The target is a bacterial polymerase beta nucleotidyltransferase domain-containing protein.

Target sequence: MEITAEKQKQVEKIVKNRGLKFAVVFGSRANGKARENSDLDIGILDEKEETYRRFGCLFSDFSKIFQGYNVDLRMIKGSEPVFLYNVLVRGKFLGGDEIAFHNLRFFAYKNFIDSKPLFDLKMKILEKQQKLLKQKIKYA

Starting minibinder sequence: SPTEMERTIKDLLEEMRELSARVYRRLQSGSLSGEEQRDLEEFYRNYQKNIREVERGLQRERRKRQ

Predicted structure:
Amino acid sequence: MEITAEKQKQVEKIVKNRGLKFAVVFGSRANGKARENSDLDIGILDEKEETYRRFGCLFSDFSKIFQGYNVDLRMIKGSEPVFLYNVLVRGKFLGGDEIAFHNLRFFAYKNFIDSKPLFDLKMKILEKQQKLLKQKIKYA
Amino acid sequence: SPTEMERTIKDLLEEMRELSARVYRRLQSGSLSGEEQRDLEEFYRNYQKNIREVERGLQRERRKRQ
Repeated sequence: MEITAEKQKQVEKIVKNRGLKFAVVFGSRANGKARENSDLDIGILDEKEETYRRFGCLFSDFSKIFQGYNVDLRMIKGSEPVFLYNVLVRGKFLGGDEIAFHNLRFFAYKNFIDSKPLFDLKMKILEKQQKLLKQKIKYA
Repeated sequence: SPTEMERTIKDLLEEMRELSARVYRRLQSGSLSGEEQRDLEEFYRNYQKNIREVERGLQRERRKRQ
């Protein structure tokens, strides 16, 4: 996905006017794996109180910039390490406080790397439990 | 996958080095207030440490294939 200079300016204006720290594009459109009908995944760091009204306003703002896309807006404050890694390390900066973005990006990398052994173990346990459940259903 | 992880870390490191170079040029520009200069210098020092940590992470990832 290529972001035009005009869309970049519009994102910067939203970030400033709404008091966001920054915005990021992530998911398939950041990885070069997007199809024409893929969602446009936008992550935002917002340190103000999260309300349904504020989220609705932010969603409307980004949807106006990216008309013709299925915008999927995600608040990233307080997210789990795997999600933060996918948004910040694998995503692309869209606008706002670039220094804050790069600081949090490193934090997301470090937390993901530090938690990976535990995450890999949890995934092995879940896979074993799923296999056992499938065996019970098959022979019941 | 291990290959995808290594590529992601390489891309991250490249982008960190690009930012580091931009920050360094800004610090050398003479255009910052005293407070801005000190804040950005602190960021730069910490960011150099962070780059080294990611470099070590890349080395660890490469060793998994050797």

All structures and binding effects described here are computational predictions, not experimental measurements.

The first variant puts R22->L into the starting binder and is predicted to bind far worse. In the binder's first helix, R22 forms a salt bridge with target E98, whereas with leucine the model cannot place the binder reliably. A hydrophobic side chain may be ill suited to this polar spot, though the result does not show that the bridge itself is needed. The starting design remains the template, the best design so far, on which the next swap is made.

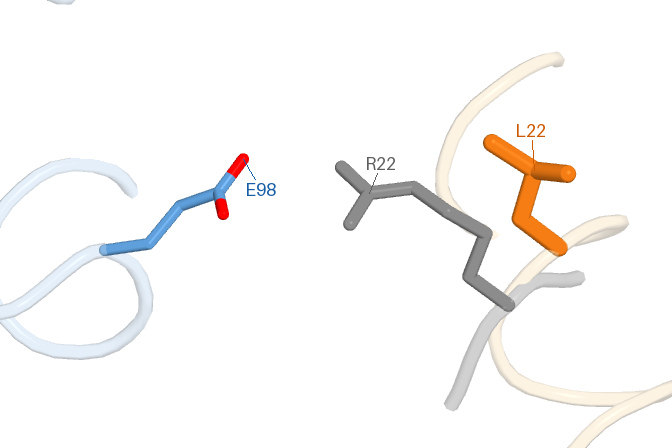
R22->L beside target E98, with the old side chain in gray, the new one in orange and the target residue in blue. Throughout, dashed lines are the polar contacts of just the one model drawn; the description keeps to bonds found in a majority of the models.

With M5->L, the design is more likely to bind, by the model. Near the start of the first helix, methionine rests against target F112 and K116; leucine keeps K116 and meets Y85 in place of F112. Its branched, less flexible side chain may settle more readily on this patch. This variant becomes the template.

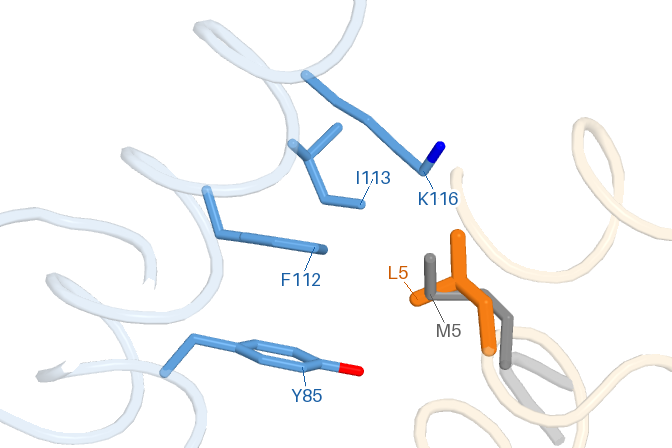
M5->L with target Y85, F112, I113 and K116.

F43->V, in the binder's second helix, is expected to hurt greatly. The phenylalanine lies against target I99 and N103, and the valine variant yields no dependable bound structure. Valine is probably too short to fill the space left by the ring, and its branching near the backbone is less favorable in a helix.

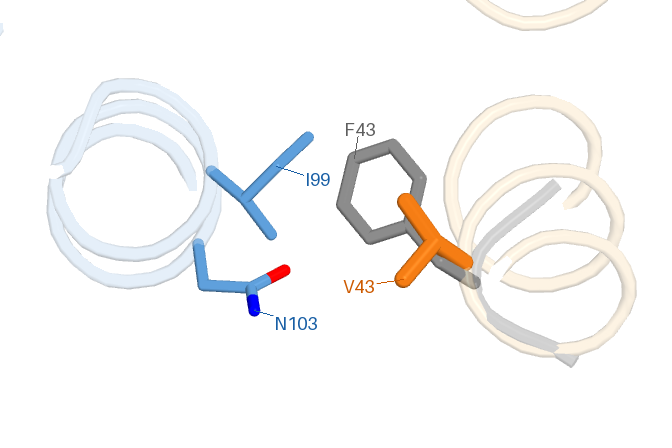
F43->V laid onto the earlier design's pose, with target I99 and N103.

The E15->K variant is much less likely to bind, by the model. Binder E15, in the first helix, pairs with target R105, while lysine only grazes G91 and R105. Binder L12 gains a contact with target V89, but this apparently cannot make up for replacing a negative charge with a positive one beside an arginine.

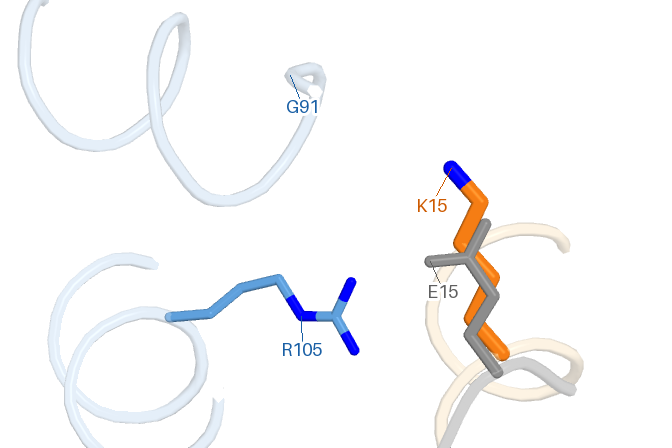
E15->K near target G91 and R105.

M16->A gives a design predicted to bind far worse. This first-helix methionine only brushes target F106, yet with alanine the binder's position becomes uncertain. So faint a contact does not explain the loss; M16 may instead help hold the binder's own helices together.

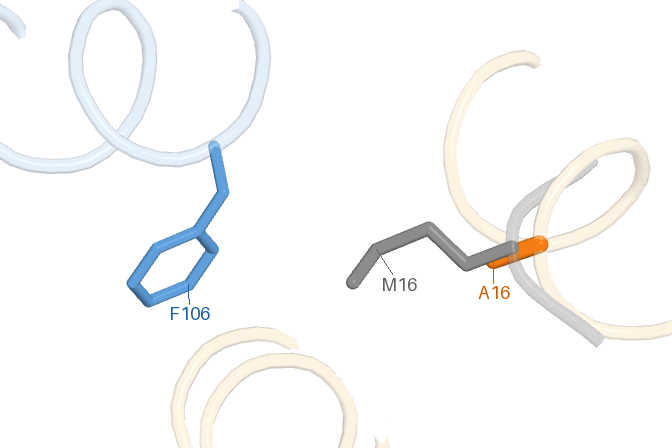
M16->A superimposed on the earlier design's pose, beside target F106.

The swap L19->F is expected to help. Leucine at this first-helix site contacts target H102, and phenylalanine retains that contact while reaching E98 and I99. The broader ring plausibly covers more of the target helix, and aromatic faces generally sit well against histidine. The template now carries M5->L + L19->F.

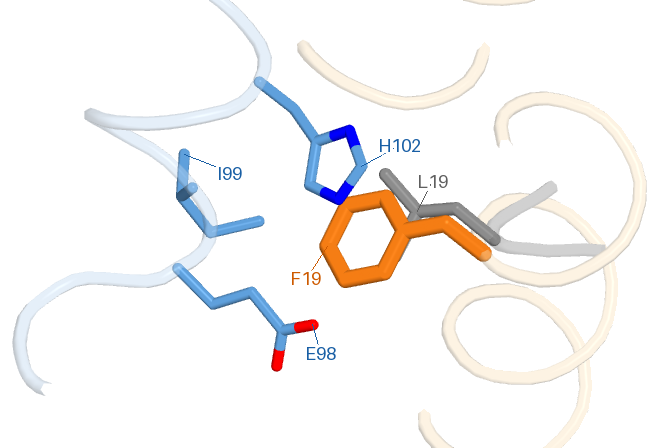
L19->F with target E98, I99 and H102.

With E15->L, the design is predicted to bind much worse. In the current template, the glutamate forms salt bridges with target K92 and R105, whereas leucine scarcely reaches R105. Since a neutral residue fares badly, as lysine does, the negative charge itself seems to be what this site needs.

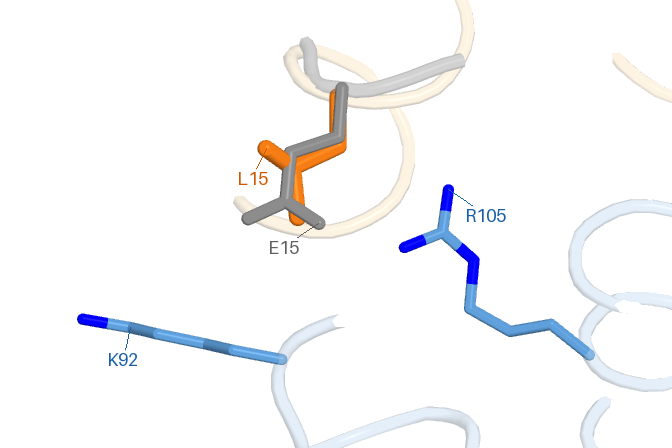
E15->L next to target K92 and R105.

By the model, M16->W makes the design far less likely to bind. Methionine's marginal contact with target F106 again offers little explanation, and no trustworthy complex emerges with tryptophan. That both a small and a bulky replacement are costly suggests a snug fit around M16, perhaps within the binder itself.

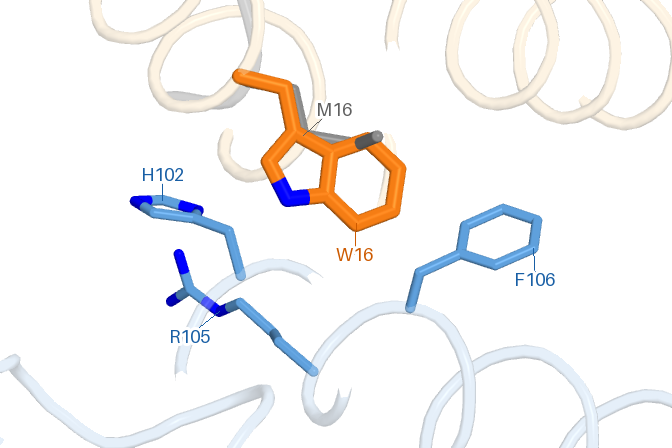
M16->W with target H102, R105 and F106.

E4->R is expected neither to help nor to hurt. At the start of the first helix, glutamate forms a salt bridge with target R90, while arginine brings a like charge close to K33 and R90. The contacts alone would suggest a penalty, which solvent exposure and mobility at the helix end may soften. The template keeps E4.

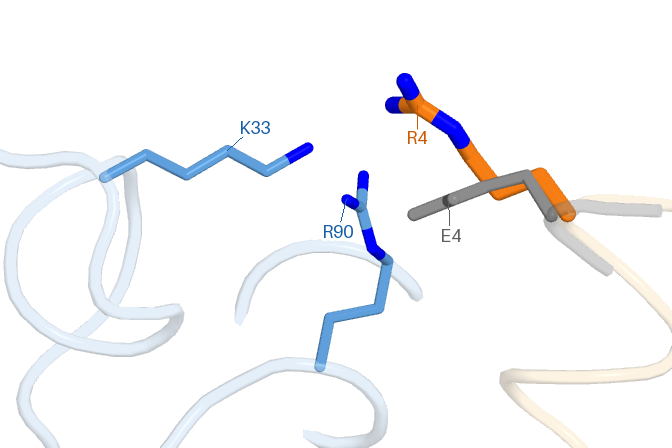
E4->R near target K33 and R90.

The E53->Q variant is predicted to bind about as well as the template. From the second helix, glutamate leans on target F106 and K110 and pairs with the lysine's charge. Glutamine, similar in shape but neutral, keeps only the F106 contact, implying that this salt bridge adds little. The swap is not carried forward.

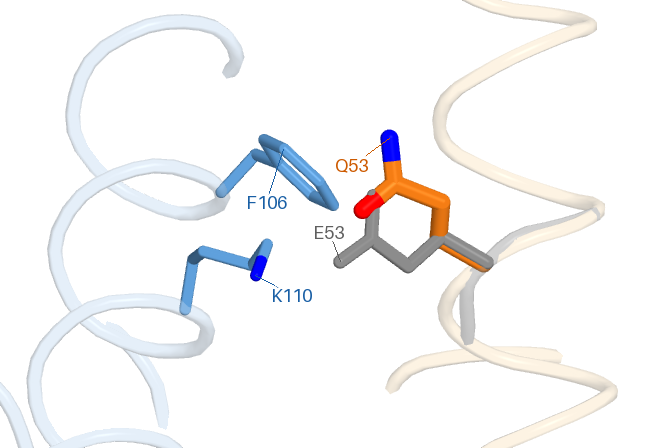
E53->Q beside target F106 and K110.

F43->L leaves the design less likely to bind, by the model. Leucine preserves the contact with target I99 but loses the one with N103. The setback is smaller than with valine, consistent with a site that rewards hydrophobic bulk and reach, and F43 stays.

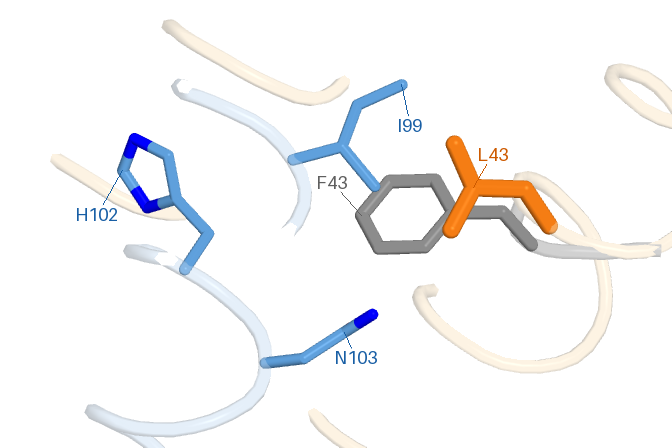
F43->L with target I99, H102 and N103.

For L40->I, predicted binding is essentially unchanged. Either side chain makes only glancing contact with target I99 from the second helix. Moving the branch point probably matters little at the rim of the interface, and the template retains leucine.

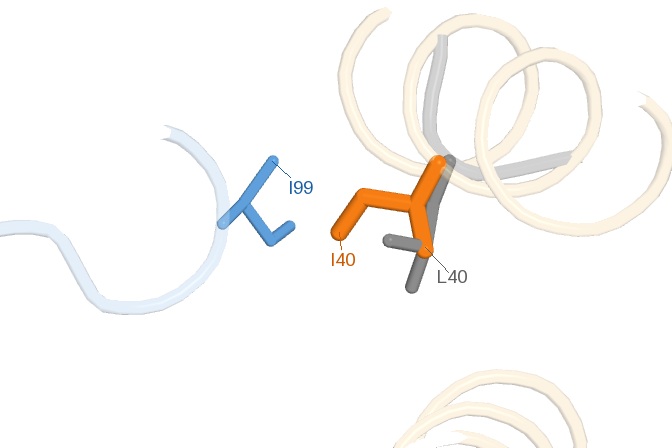
L40->I next to target I99.

R22->N is expected to make little difference. The salt bridge to target E98 disappears, and asparagine finds no lasting contact in its place. The bridge therefore looks dispensable, and the large loss with leucine, albeit on an earlier template, more likely reflects a preference for a polar residue. R22 is retained.

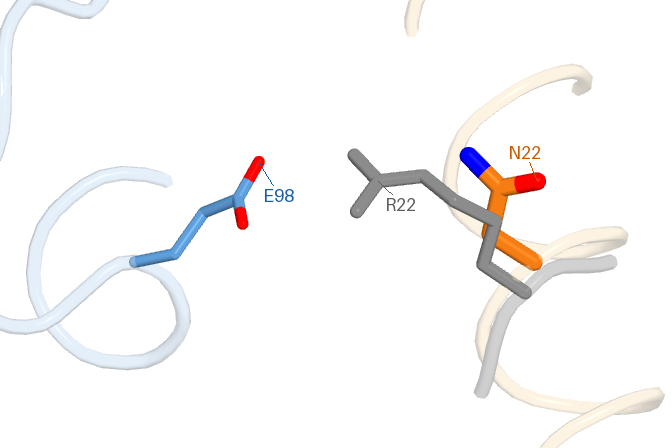
R22->N beside target E98.

With E15->D, the design is about as likely to bind as before, by the model. Although shorter, aspartate maintains the salt bridges with target K92 and R105. Set against the lysine and leucine variants, this suggests that charge matters more here than exact length. The template is unchanged.

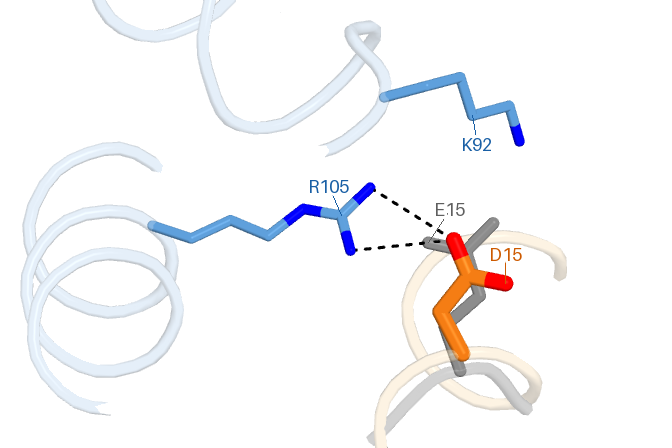
E15->D with target K92 and R105.

The I9->M variant is predicted to bind no better or worse. Isoleucine in the first helix sits against target Y109, and methionine extends to I113 as well. Meanwhile, binder T8 loses its contact with target Y85, so gain and loss may cancel. The swap is set aside.

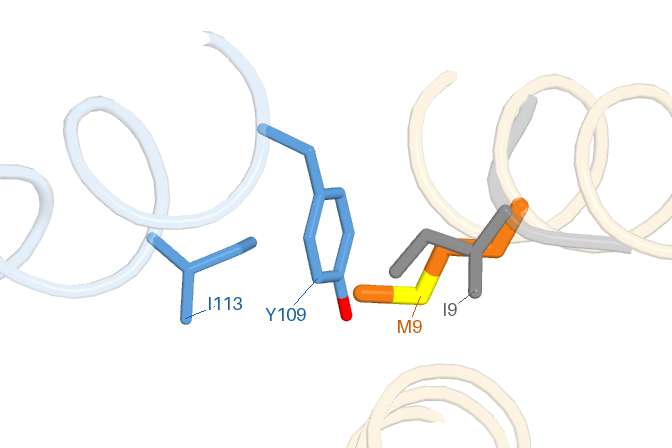
I9->M near target Y109 and I113.

N50->L is expected to hurt. Both asparagine and leucine lie against target F106 from the second helix, so the contacts do not account for the difference. Added hydrophobicity alone appears to bring no benefit beside this ring, and N50 stays.

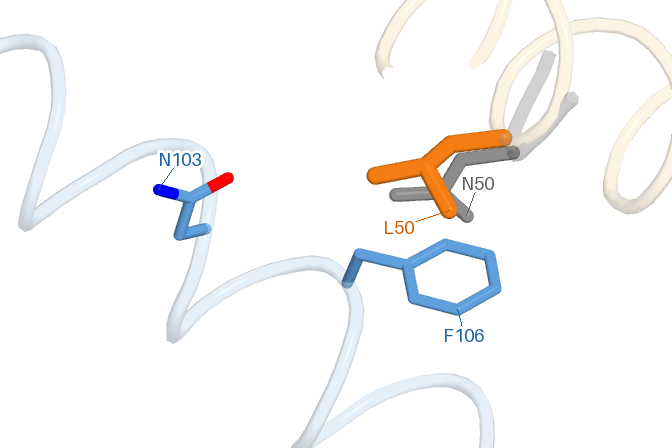
N50->L beside target N103 and F106.

By the model, T8->N leaves the likelihood of binding about the same. The first-helix threonine rests on target Y85 and R90; asparagine stays against R90 and forms a hydrogen bond with Y85. Exchanging packing for a polar bond seems an even trade, and the template keeps T8.

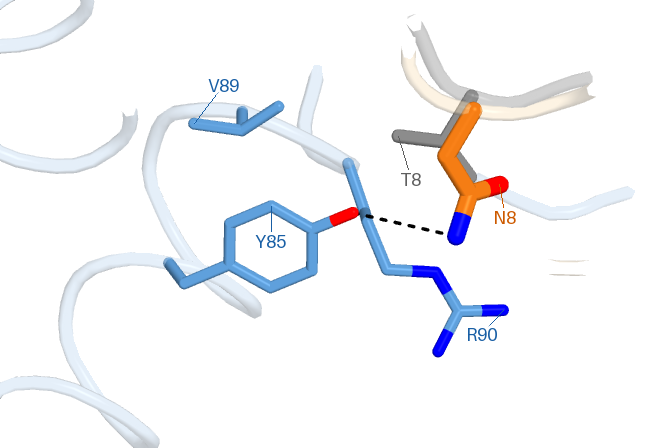
T8->N with target Y85, V89 and R90.

N50->W yields a design predicted to bind much like the template. Tryptophan keeps the contact with target F106 and adds one with N103. That extra reach might offset whatever cost leucine incurs here, but it gives no clear advantage over asparagine and is not adopted.

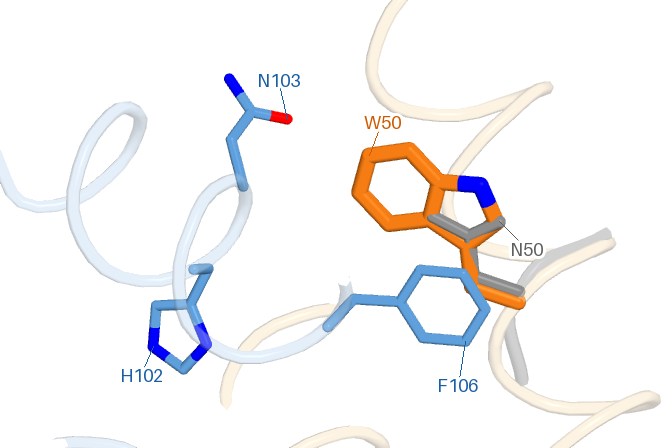
N50->W near target H102, N103 and F106.

The swap Y47->Q is expected to be roughly neutral. From the second helix, tyrosine both presses against target H102 and hydrogen bonds to it, while glutamine hardly reaches it. These interactions seem to contribute less than their appearance suggests, possibly because binder F19 also covers H102. Y47 remains.

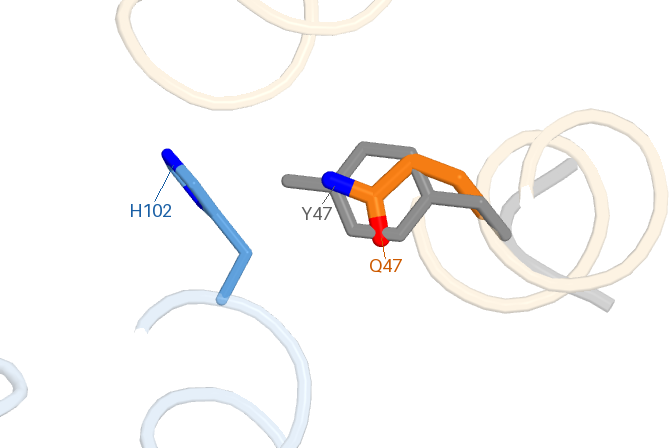
Y47->Q next to target H102.

The best design overall carries M5->L + L19->F. It is predicted to bind far better than the starting binder, and its interface is modelled with confidence.

Final sequence: SPTELERTIKDLLEEMREFSARVYRRLQSGSLSGEEQRDLEEFYRNYQKNIREVERGLQRERRKRQ

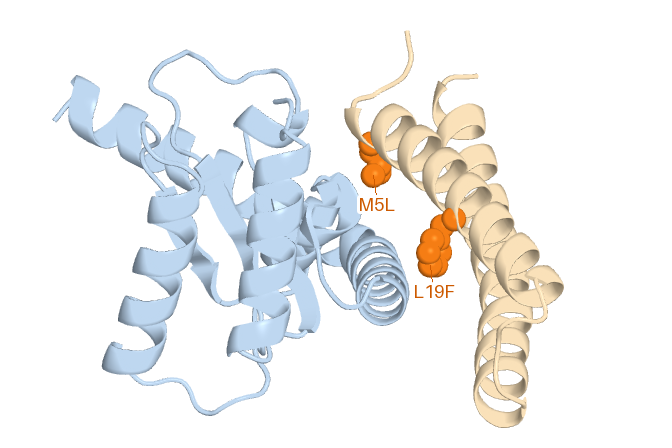
The whole final complex, with the target in pale blue, the binder in pale orange and the side chains changed by M5->L + L19->F as orange spheres.

Against this target, the predictions favor a binder that lays hydrophobic side chains along the helical surface from target E98 to K116. Phenylalanine is preferred at binder position 19, over target E98, I99 and H102, and at position 43, against target I99 and N103. Leucine is preferred to methionine at position 5, where it meets target I113 and K116 in the final complex. Position 15 calls for an acid, glutamate or aspartate, facing target K92 and R105, and position 16 is best left as methionine despite its slight contact. Binder L12 and V54 also pack around target Y109, but their importance is untested.

The predictions argue against removing or reversing the charge at binder position 15, shrinking F43, making M16 much smaller or larger, and placing leucine at 22 or 50. They tolerate the individual swaps tried at 4, 8, 9, 40, 47 and 53, as well as asparagine at 22 and tryptophan at 50. Among the salt bridges, only those from position 15 appear essential, and an added contact does not by itself mean better predicted binding.